The target was ribonuclease P protein component 1 from Thermococcus sibiricus, a subunit of the enzyme that matures the 5′ ends of transfer RNAs. Its binding site was a surface of strands and adjoining loops, engaged by a nanobody.

Target sequence: MWRNSQKWKNRASRRPQRKGEALIDKLWIFRGLDRGRMTKKTLLMHELIGLKVKVVKSSHPGLIGIEGYVIDETKNTLTILGTKVWAIPKIVAEFEFEVGDKKIRIKGEELVGRPEMRLKKR

Starting nanobody sequence: EVQLVESGGGLVQPGGSLTLSCAASGFTFPIHVMAWYRQAPGKKRELVAGVRRGGTTFYMDSVKGRFTISRDNAKNSVYLQMNSLRAEDTAVYYCAAIPLRDLSVIYWGQGTLVTVSS

Residues are numbered sequentially along each chain, not by an antibody scheme. The site centred on a largely hydrophobic patch of target residues, Y69, I71, L81, V85 and A87 on the strands and I49 on a loop, with charged K52, D72, K84 and E98 alongside. The nanobody met it with framework residues and all three complementarity-determining regions (CDRs). All structures and outcomes were computed, and none was measured experimentally. Each trial applied changes to the best design so far, called the incumbent.

## Trial 1: H32->F

In CDR1, H32 lay against target I71 and hydrogen-bonded to its backbone. The sequence containing H32->F was predicted to bind more loosely and was discarded. Phenylalanine cannot form that hydrogen bond, but the complex could not be modelled reliably, so the cause remained uncertain.

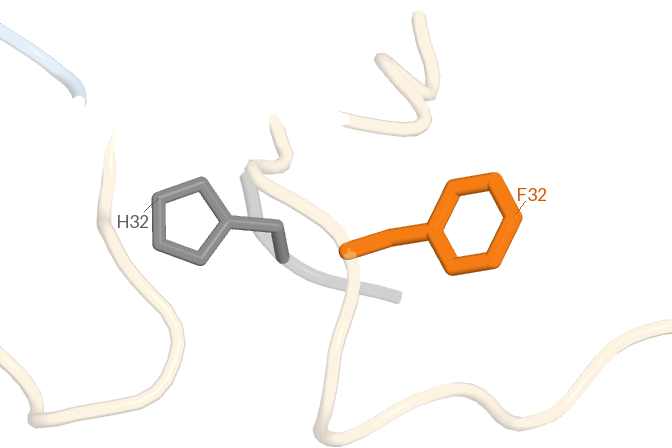
H32->F, with the old binder overlaid on the new pose, the old side chain gray and the new orange; target residues, otherwise blue, are too distant to appear. Throughout, dashed lines are the polar contacts of just the one model drawn; only those that persist from model to model count as bonds in the text.

## Trial 2: R52->T + S104->P

R52 in CDR2 touched target I49 and I71 and hydrogen-bonded to the I71 backbone, while S104 in CDR3 only grazed target V85. The R52->T + S104->P variant was predicted to bind far more tightly and became the incumbent.

T52 kept the I49 contact, and P104 settled against V85. The pose shifted: binder R53 formed a salt bridge with target D72 and binder L100 met I71 and D72, while H32 lost its hydrogen bond and L103 left D72. A smaller residue at 52 or a stiffer CDR3 may have allowed this fit, but the two effects could not be separated.

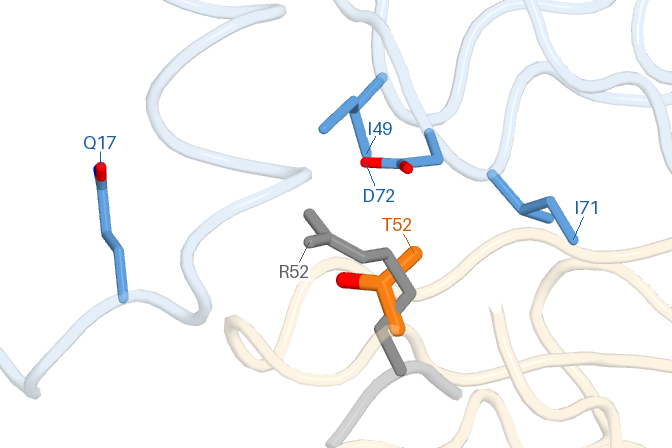
R52->T with target Q17, I49, I71 and D72.

## Trial 3: I98->V + V105->K

In CDR3, I98 rested on target L81 and V85, and V105 brushed V85. The I98->V + V105->K mutant was expected to bind much as the incumbent did and was not kept. V98 moved to target I71, and K105 stayed peripheral. Framework T19 reached target W2 and N4, perhaps offsetting losses that included the R53 salt bridge.

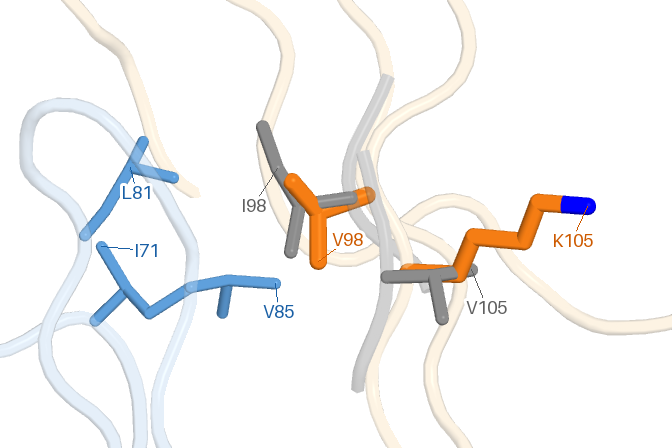
I98->V + V105->K with target I71, L81 and V85, the old binder overlaid on the new pose.

## Trial 4: L100->S + V105->E

L100 covered target I71 and D72, whereas V105 hardly reached the target. Modelled binding fell after L100->S + V105->E, and the incumbent stood. S100 merely skimmed target S5, E105 touched target M1, and the R53 salt bridge disappeared. Losing leucine's nonpolar cover of I71 was a plausible cause, although the glutamate could have contributed.

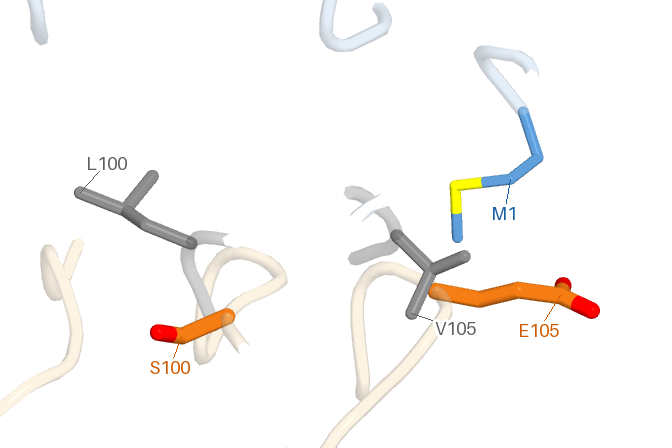
L100->S + V105->E with target M1, the old binder overlaid on the new pose.

## Trial 5: R101->S + P104->S + V105->Y

Within CDR3, R101 had no stable partner, P104 sat on target V85, and V105 grazed it. With R101->S + P104->S + V105->Y, the binder appeared in the prediction to bind about as tightly, and the changes were dropped. S101 met target N4, but neither S104 nor Y105 held a contact. New CDR1 contacts with target S5 and W8 may have balanced lost CDR3 packing on L81, K84 and V85.

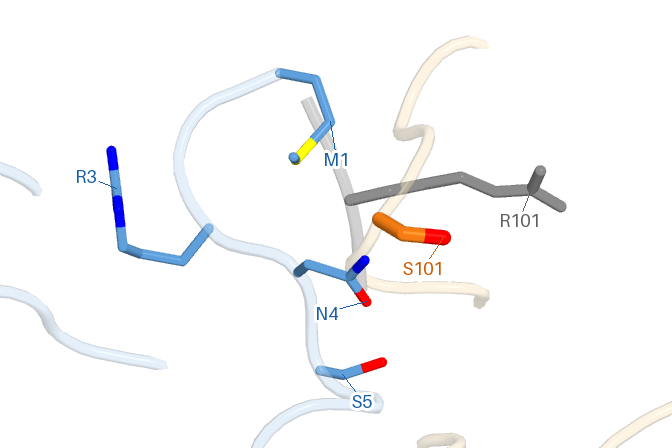
R101->S with target M1, R3, N4 and S5, the old binder overlaid on the new pose.

## Trial 6: I31->D

I31 in CDR1 made no lasting contact with the target. The sequence containing I31->D was predicted to bind slightly more tightly and became the incumbent. D31 had no stable partner either, so contacts did not explain the gain. Long-range attraction to a target rich in lysine and arginine was one possibility.

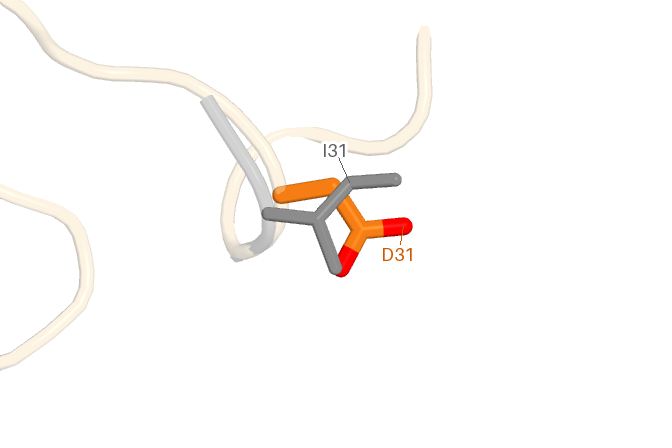
I31->D, with no target residue near enough to be drawn.

## Trial 7: I98->V

I98 still lay against target L81 and V85. The I98->V variant had about the same predicted affinity as the incumbent and was not retained. In a shifted pose, V98 touched both residues and target I71, while framework Y37 and R45 reached target S13 and W8. The patch seemed to accept either branched hydrophobic side chain.

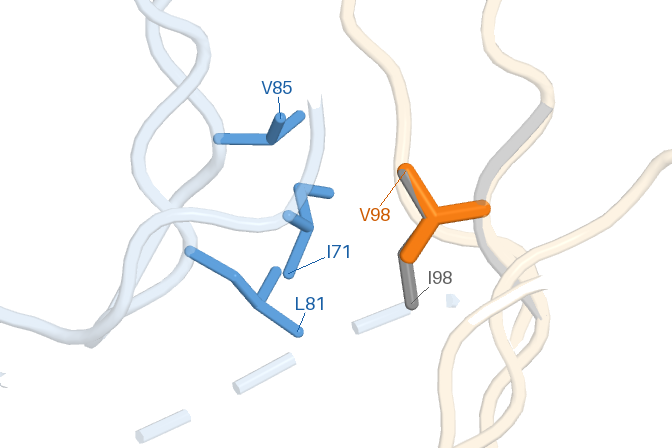
I98->V with target I71, L81 and V85, the old binder overlaid on the new pose.

## Trial 8: R101->S

R101 lacked a consistent target partner. The R101->S mutant was expected to bind as the incumbent did, so arginine stayed. S101 only brushed target A87, while binder I98 gained target I71 and P104 gained A87. Position 101 probably lay too far toward the margin for its charge to matter much.

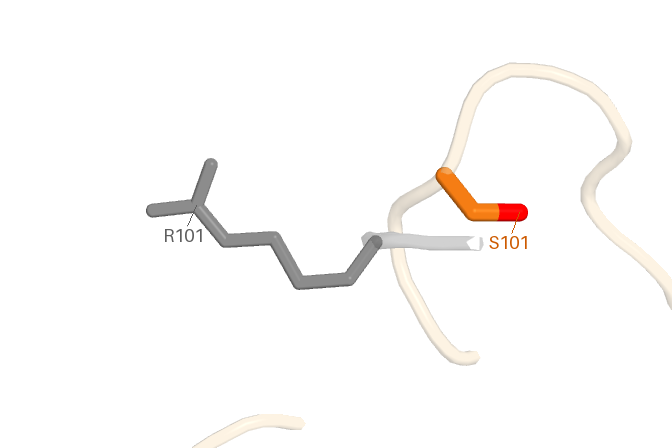
R101->S, with no target residue near enough to be drawn.

## Trial 9: I98->V + L103->R + V105->K

I98 contacted target L81 and V85, L103 now had no stable partner, and V105 skimmed V85. Modelled binding moved neither up nor down after I98->V + L103->R + V105->K, leaving the incumbent in place.

The pose shifted, and R103 hydrogen-bonded to the target backbone from M1 to N4, while V98 and K105 made backbone hydrogen bonds with target R14. Repulsion between binder R103 and target R3, or the cost of ordering a possibly flexible terminus, may have cancelled any benefit.

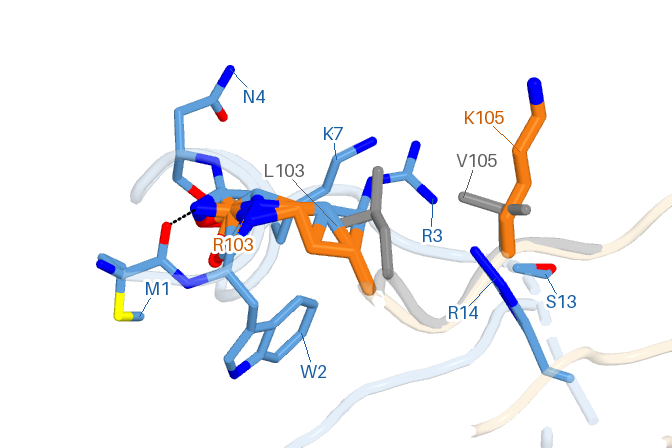
L103->R + V105->K with target M1 to N4, K7, S13 and R14, the old binder overlaid on the new pose.

## Trial 10: I98->V + P99->S + V105->K

I98 rested on target L81 and V85, its neighbour P99 held no contact, and V105 lay at the edge of V85. With I98->V + P99->S + V105->K, the binder appeared in the model to bind slightly more tightly, and all three changes were carried forward.

V98 added target I71 and P104 added target A87, while S99 had no stable partner and K105 remained marginal. Removing proline may have relaxed the loop, since the other two changes had been neutral on an earlier incumbent, but P99->S was not tested alone.

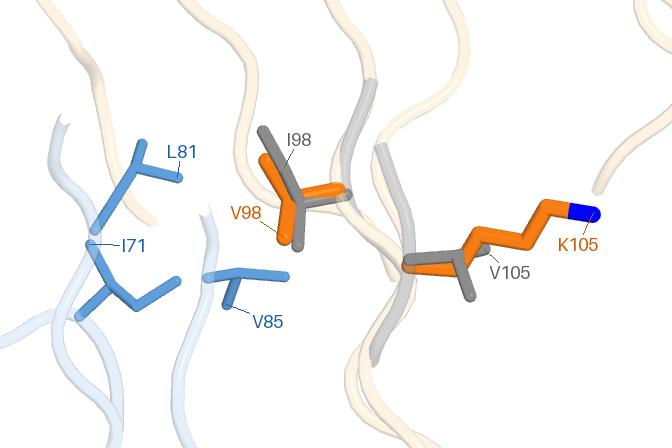
I98->V + V105->K with target I71, L81 and V85.

## Trial 11: R53->N + I106->M

R53 in CDR2 paired with target D72, and I106 in CDR3 lay across target L81, K84 and V85. The sequence containing R53->N + I106->M was predicted to bind with essentially unchanged tightness and was set aside. M106 kept the same partners, as suited another hydrophobic residue. N53 met target R18 instead of D72, and further contacts with target R14, R18 and A22 may have compensated for the salt bridge.

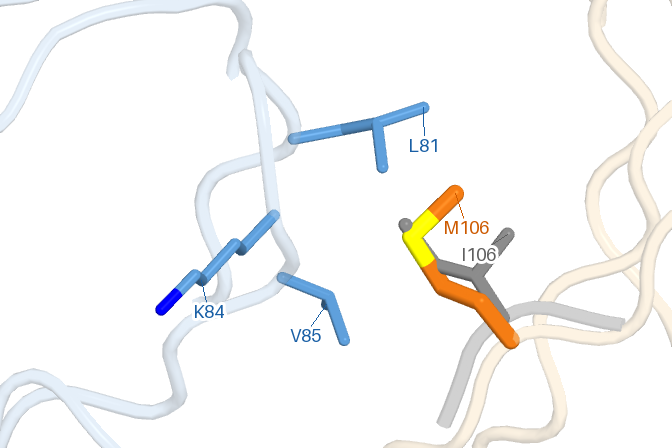
I106->M with target L81, K84 and V85, the old binder overlaid on the new pose.

## Trial 12: F58->W + L100->S

F58 in CDR2 pressed against target Y69 and I71, and L100 against I71 and D72. The F58->W + L100->S variant was predicted to bind less tightly than the incumbent and was rejected. W58 kept both partners, whereas S100 hydrogen-bonded to D72 but left I71. Framework D61 also lost its salt bridge with target K52. The new hydrogen bond apparently could not repay these losses, though the bulkier tryptophan may have shared responsibility.

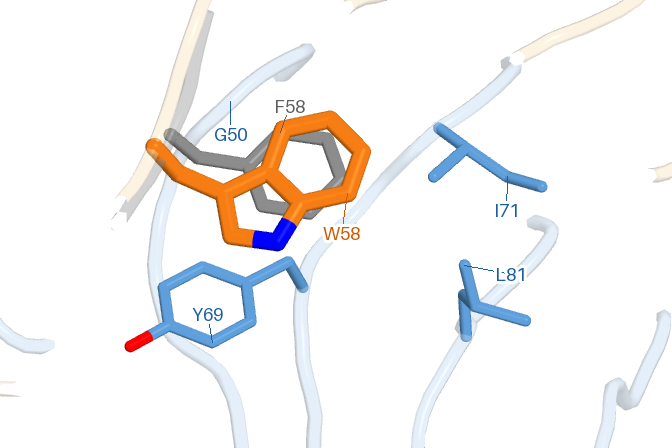
F58->W with target G50, Y69, I71 and L81.

## Trial 13: L100->A + P104->S

L100 touched target I71 and D72, and P104 touched target V85 and A87. The L100->A + P104->S mutant was expected to bind less avidly and was not kept. A100 retained only D72, and S104 held no contact. Although binder L103 moved onto target V85, W86 and A87, V98 and I106 both left L81, suggesting that CDR3 had loosened its hold on the hydrophobic patch.

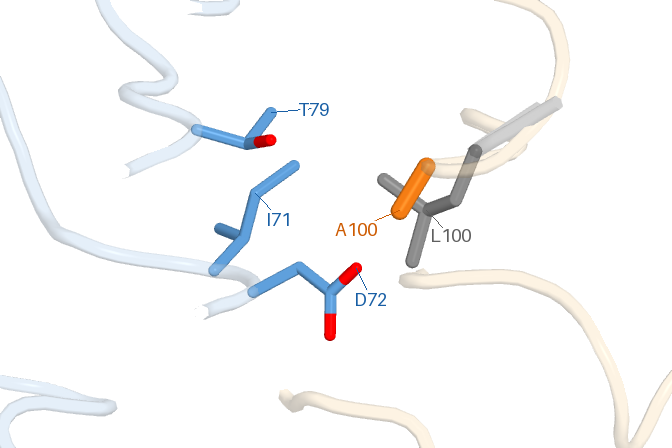
L100->A with target I71, D72 and T79.

## Trial 14: T52->W + T56->W + P104->L

T52 and T56 in CDR2 both lay against target I49, and P104 against V85 and A87. Modelled binding fell sharply after T52->W + T56->W + P104->L, and the incumbent stood.

W52 reached target E21 and the I71 backbone, W56 met target I24 and G50, and L104 added target W8 to proline's partners. Binder L47 lost Y69, F58 lost I71, and R53 exchanged D72 for E21. The tryptophans were probably too large for the space beside I49, although no single change was isolated.

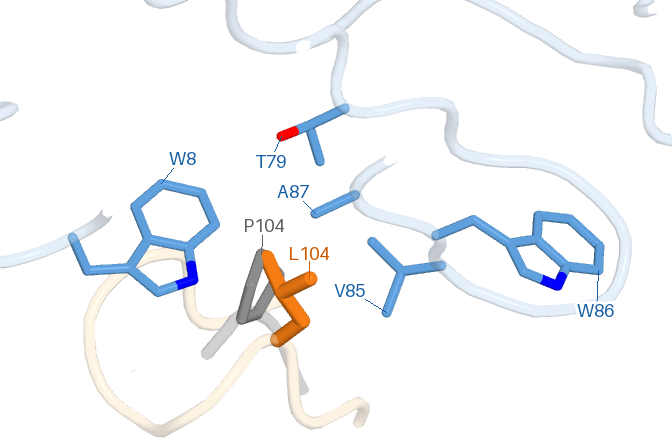
P104->L with target W8, T79, V85, W86 and A87, the old binder overlaid on the new pose.

## Trial 15: P104->W

P104, seated on target V85 and A87, was changed alone. With P104->W, the binder appeared in the prediction to bind just as tightly, and proline was retained. W104 lay against target Q6 and K9 instead, while V98 left I71 and I106 left L81. The new contacts may have roughly replaced the old.

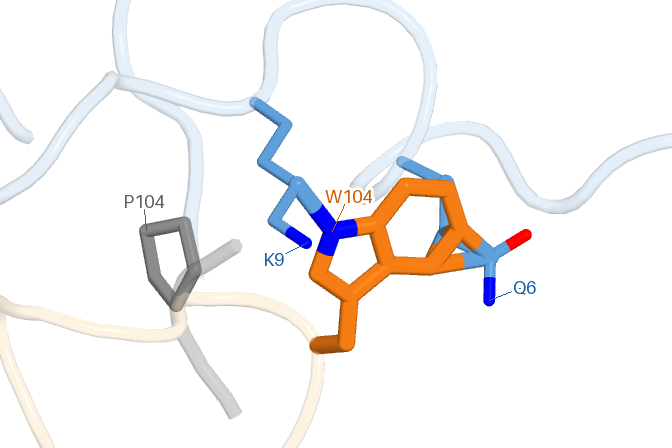
P104->W with target Q6 and K9, the old binder overlaid on the new pose.

## Trial 16: V98->I + P104->S

V98 spanned target I71, L81 and V85, and P104 covered V85 and A87. The sequence containing V98->I + P104->S was predicted to bind about as tightly and was not adopted. I98 kept L81 and V85, S104 met target N4, and binder D31 formed a salt bridge with target R15, perhaps offsetting lost I106 packing. This tolerance of serine pointed to L100->A as the likelier liability in trial 13.

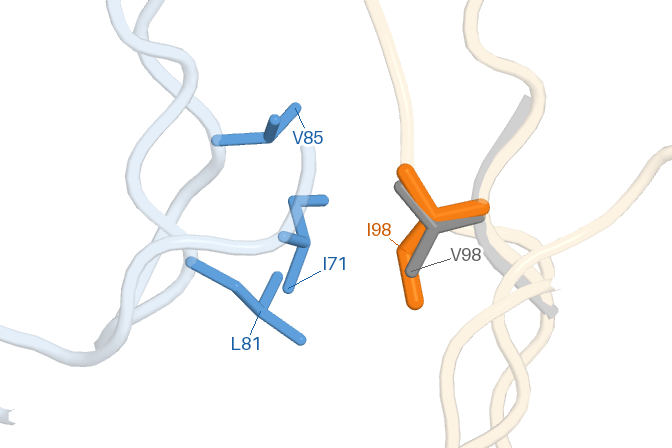
V98->I with target I71, L81 and V85, the old binder overlaid on the new pose.

## Trial 17: V33->Y + R53->K + L100->T

V33 in CDR1 touched target I71, R53 paired with D72, and L100 contacted both. The V33->Y + R53->K + L100->T variant was predicted to bind less tightly and was discarded. Y33 lay against both target residues and hydrogen-bonded to D72, but K53 had no stable partner and T100 made only glancing contact. The result fitted a preference for leucine at 100, without excluding effects of the other changes.

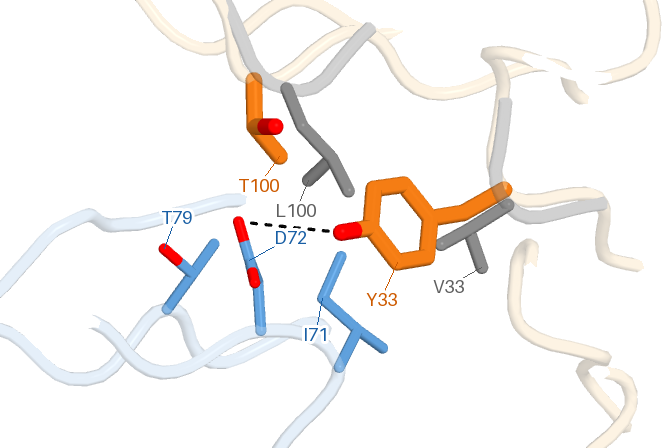
L100->T + V33->Y with target I71, D72 and T79.

## The resulting design

The best design came from trial 10 and carried I31->D + R52->T + I98->V + P99->S + S104->P + V105->K. Its interface was modelled with confidence, and its predicted binding was far stronger than that of the starting nanobody.

Final sequence: EVQLVESGGGLVQPGGSLTLSCAASGFTFPDHVMAWYRQAPGKKRELVAGVTRGGTTFYMDSVKGRFTISRDNAKNSVYLQMNSLRAEDTAVYYCAAVSLRDLPKIYWGQGTLVTVSS

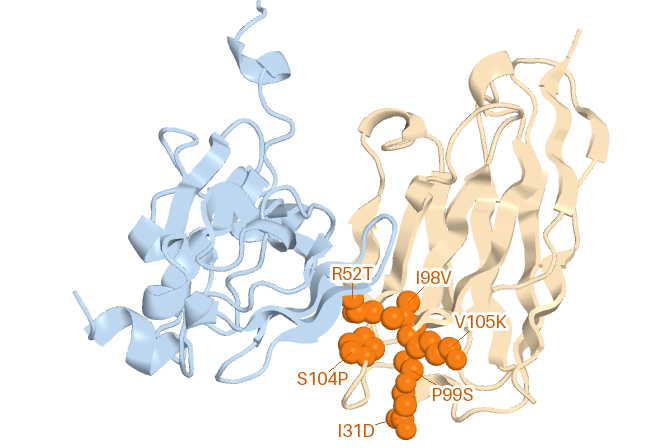
The final complex, with the target pale blue, the binder pale orange and side chains that differ from the start as orange spheres.

The predictions favored nonpolar coverage of the target's strands. Binder V33, F58, V98 and L100 surrounded target I71, framework L47 met Y69 and L81, and V98, P104 and I106 together covered L81, V85 and A87. Leucine at 100 was the most consistent preference: every variant with a smaller or polar residue there fared worse, though each carried other changes. Position 98 accepted valine or isoleucine, methionine preserved the contacts at 106, and proline at 104 was replaceable. Beside target I49, the favored designs had small threonines at 52 and 56.

Polar contacts bordered this core. Binder Y37 hydrogen-bonded to the target G82 backbone, the Y59 backbone bonded to target Y69, and D61 and R53 paired with target K52 and D72, respectively, although the R53 bridge could be lost without a net predicted penalty. The predictions argued against phenylalanine at 32 in the starting pose, paired bulky aromatics at 52 and 56, and shortening L100. They also gave no reason to pursue the target's N-terminal segment, where added contacts did not bring better predicted binding.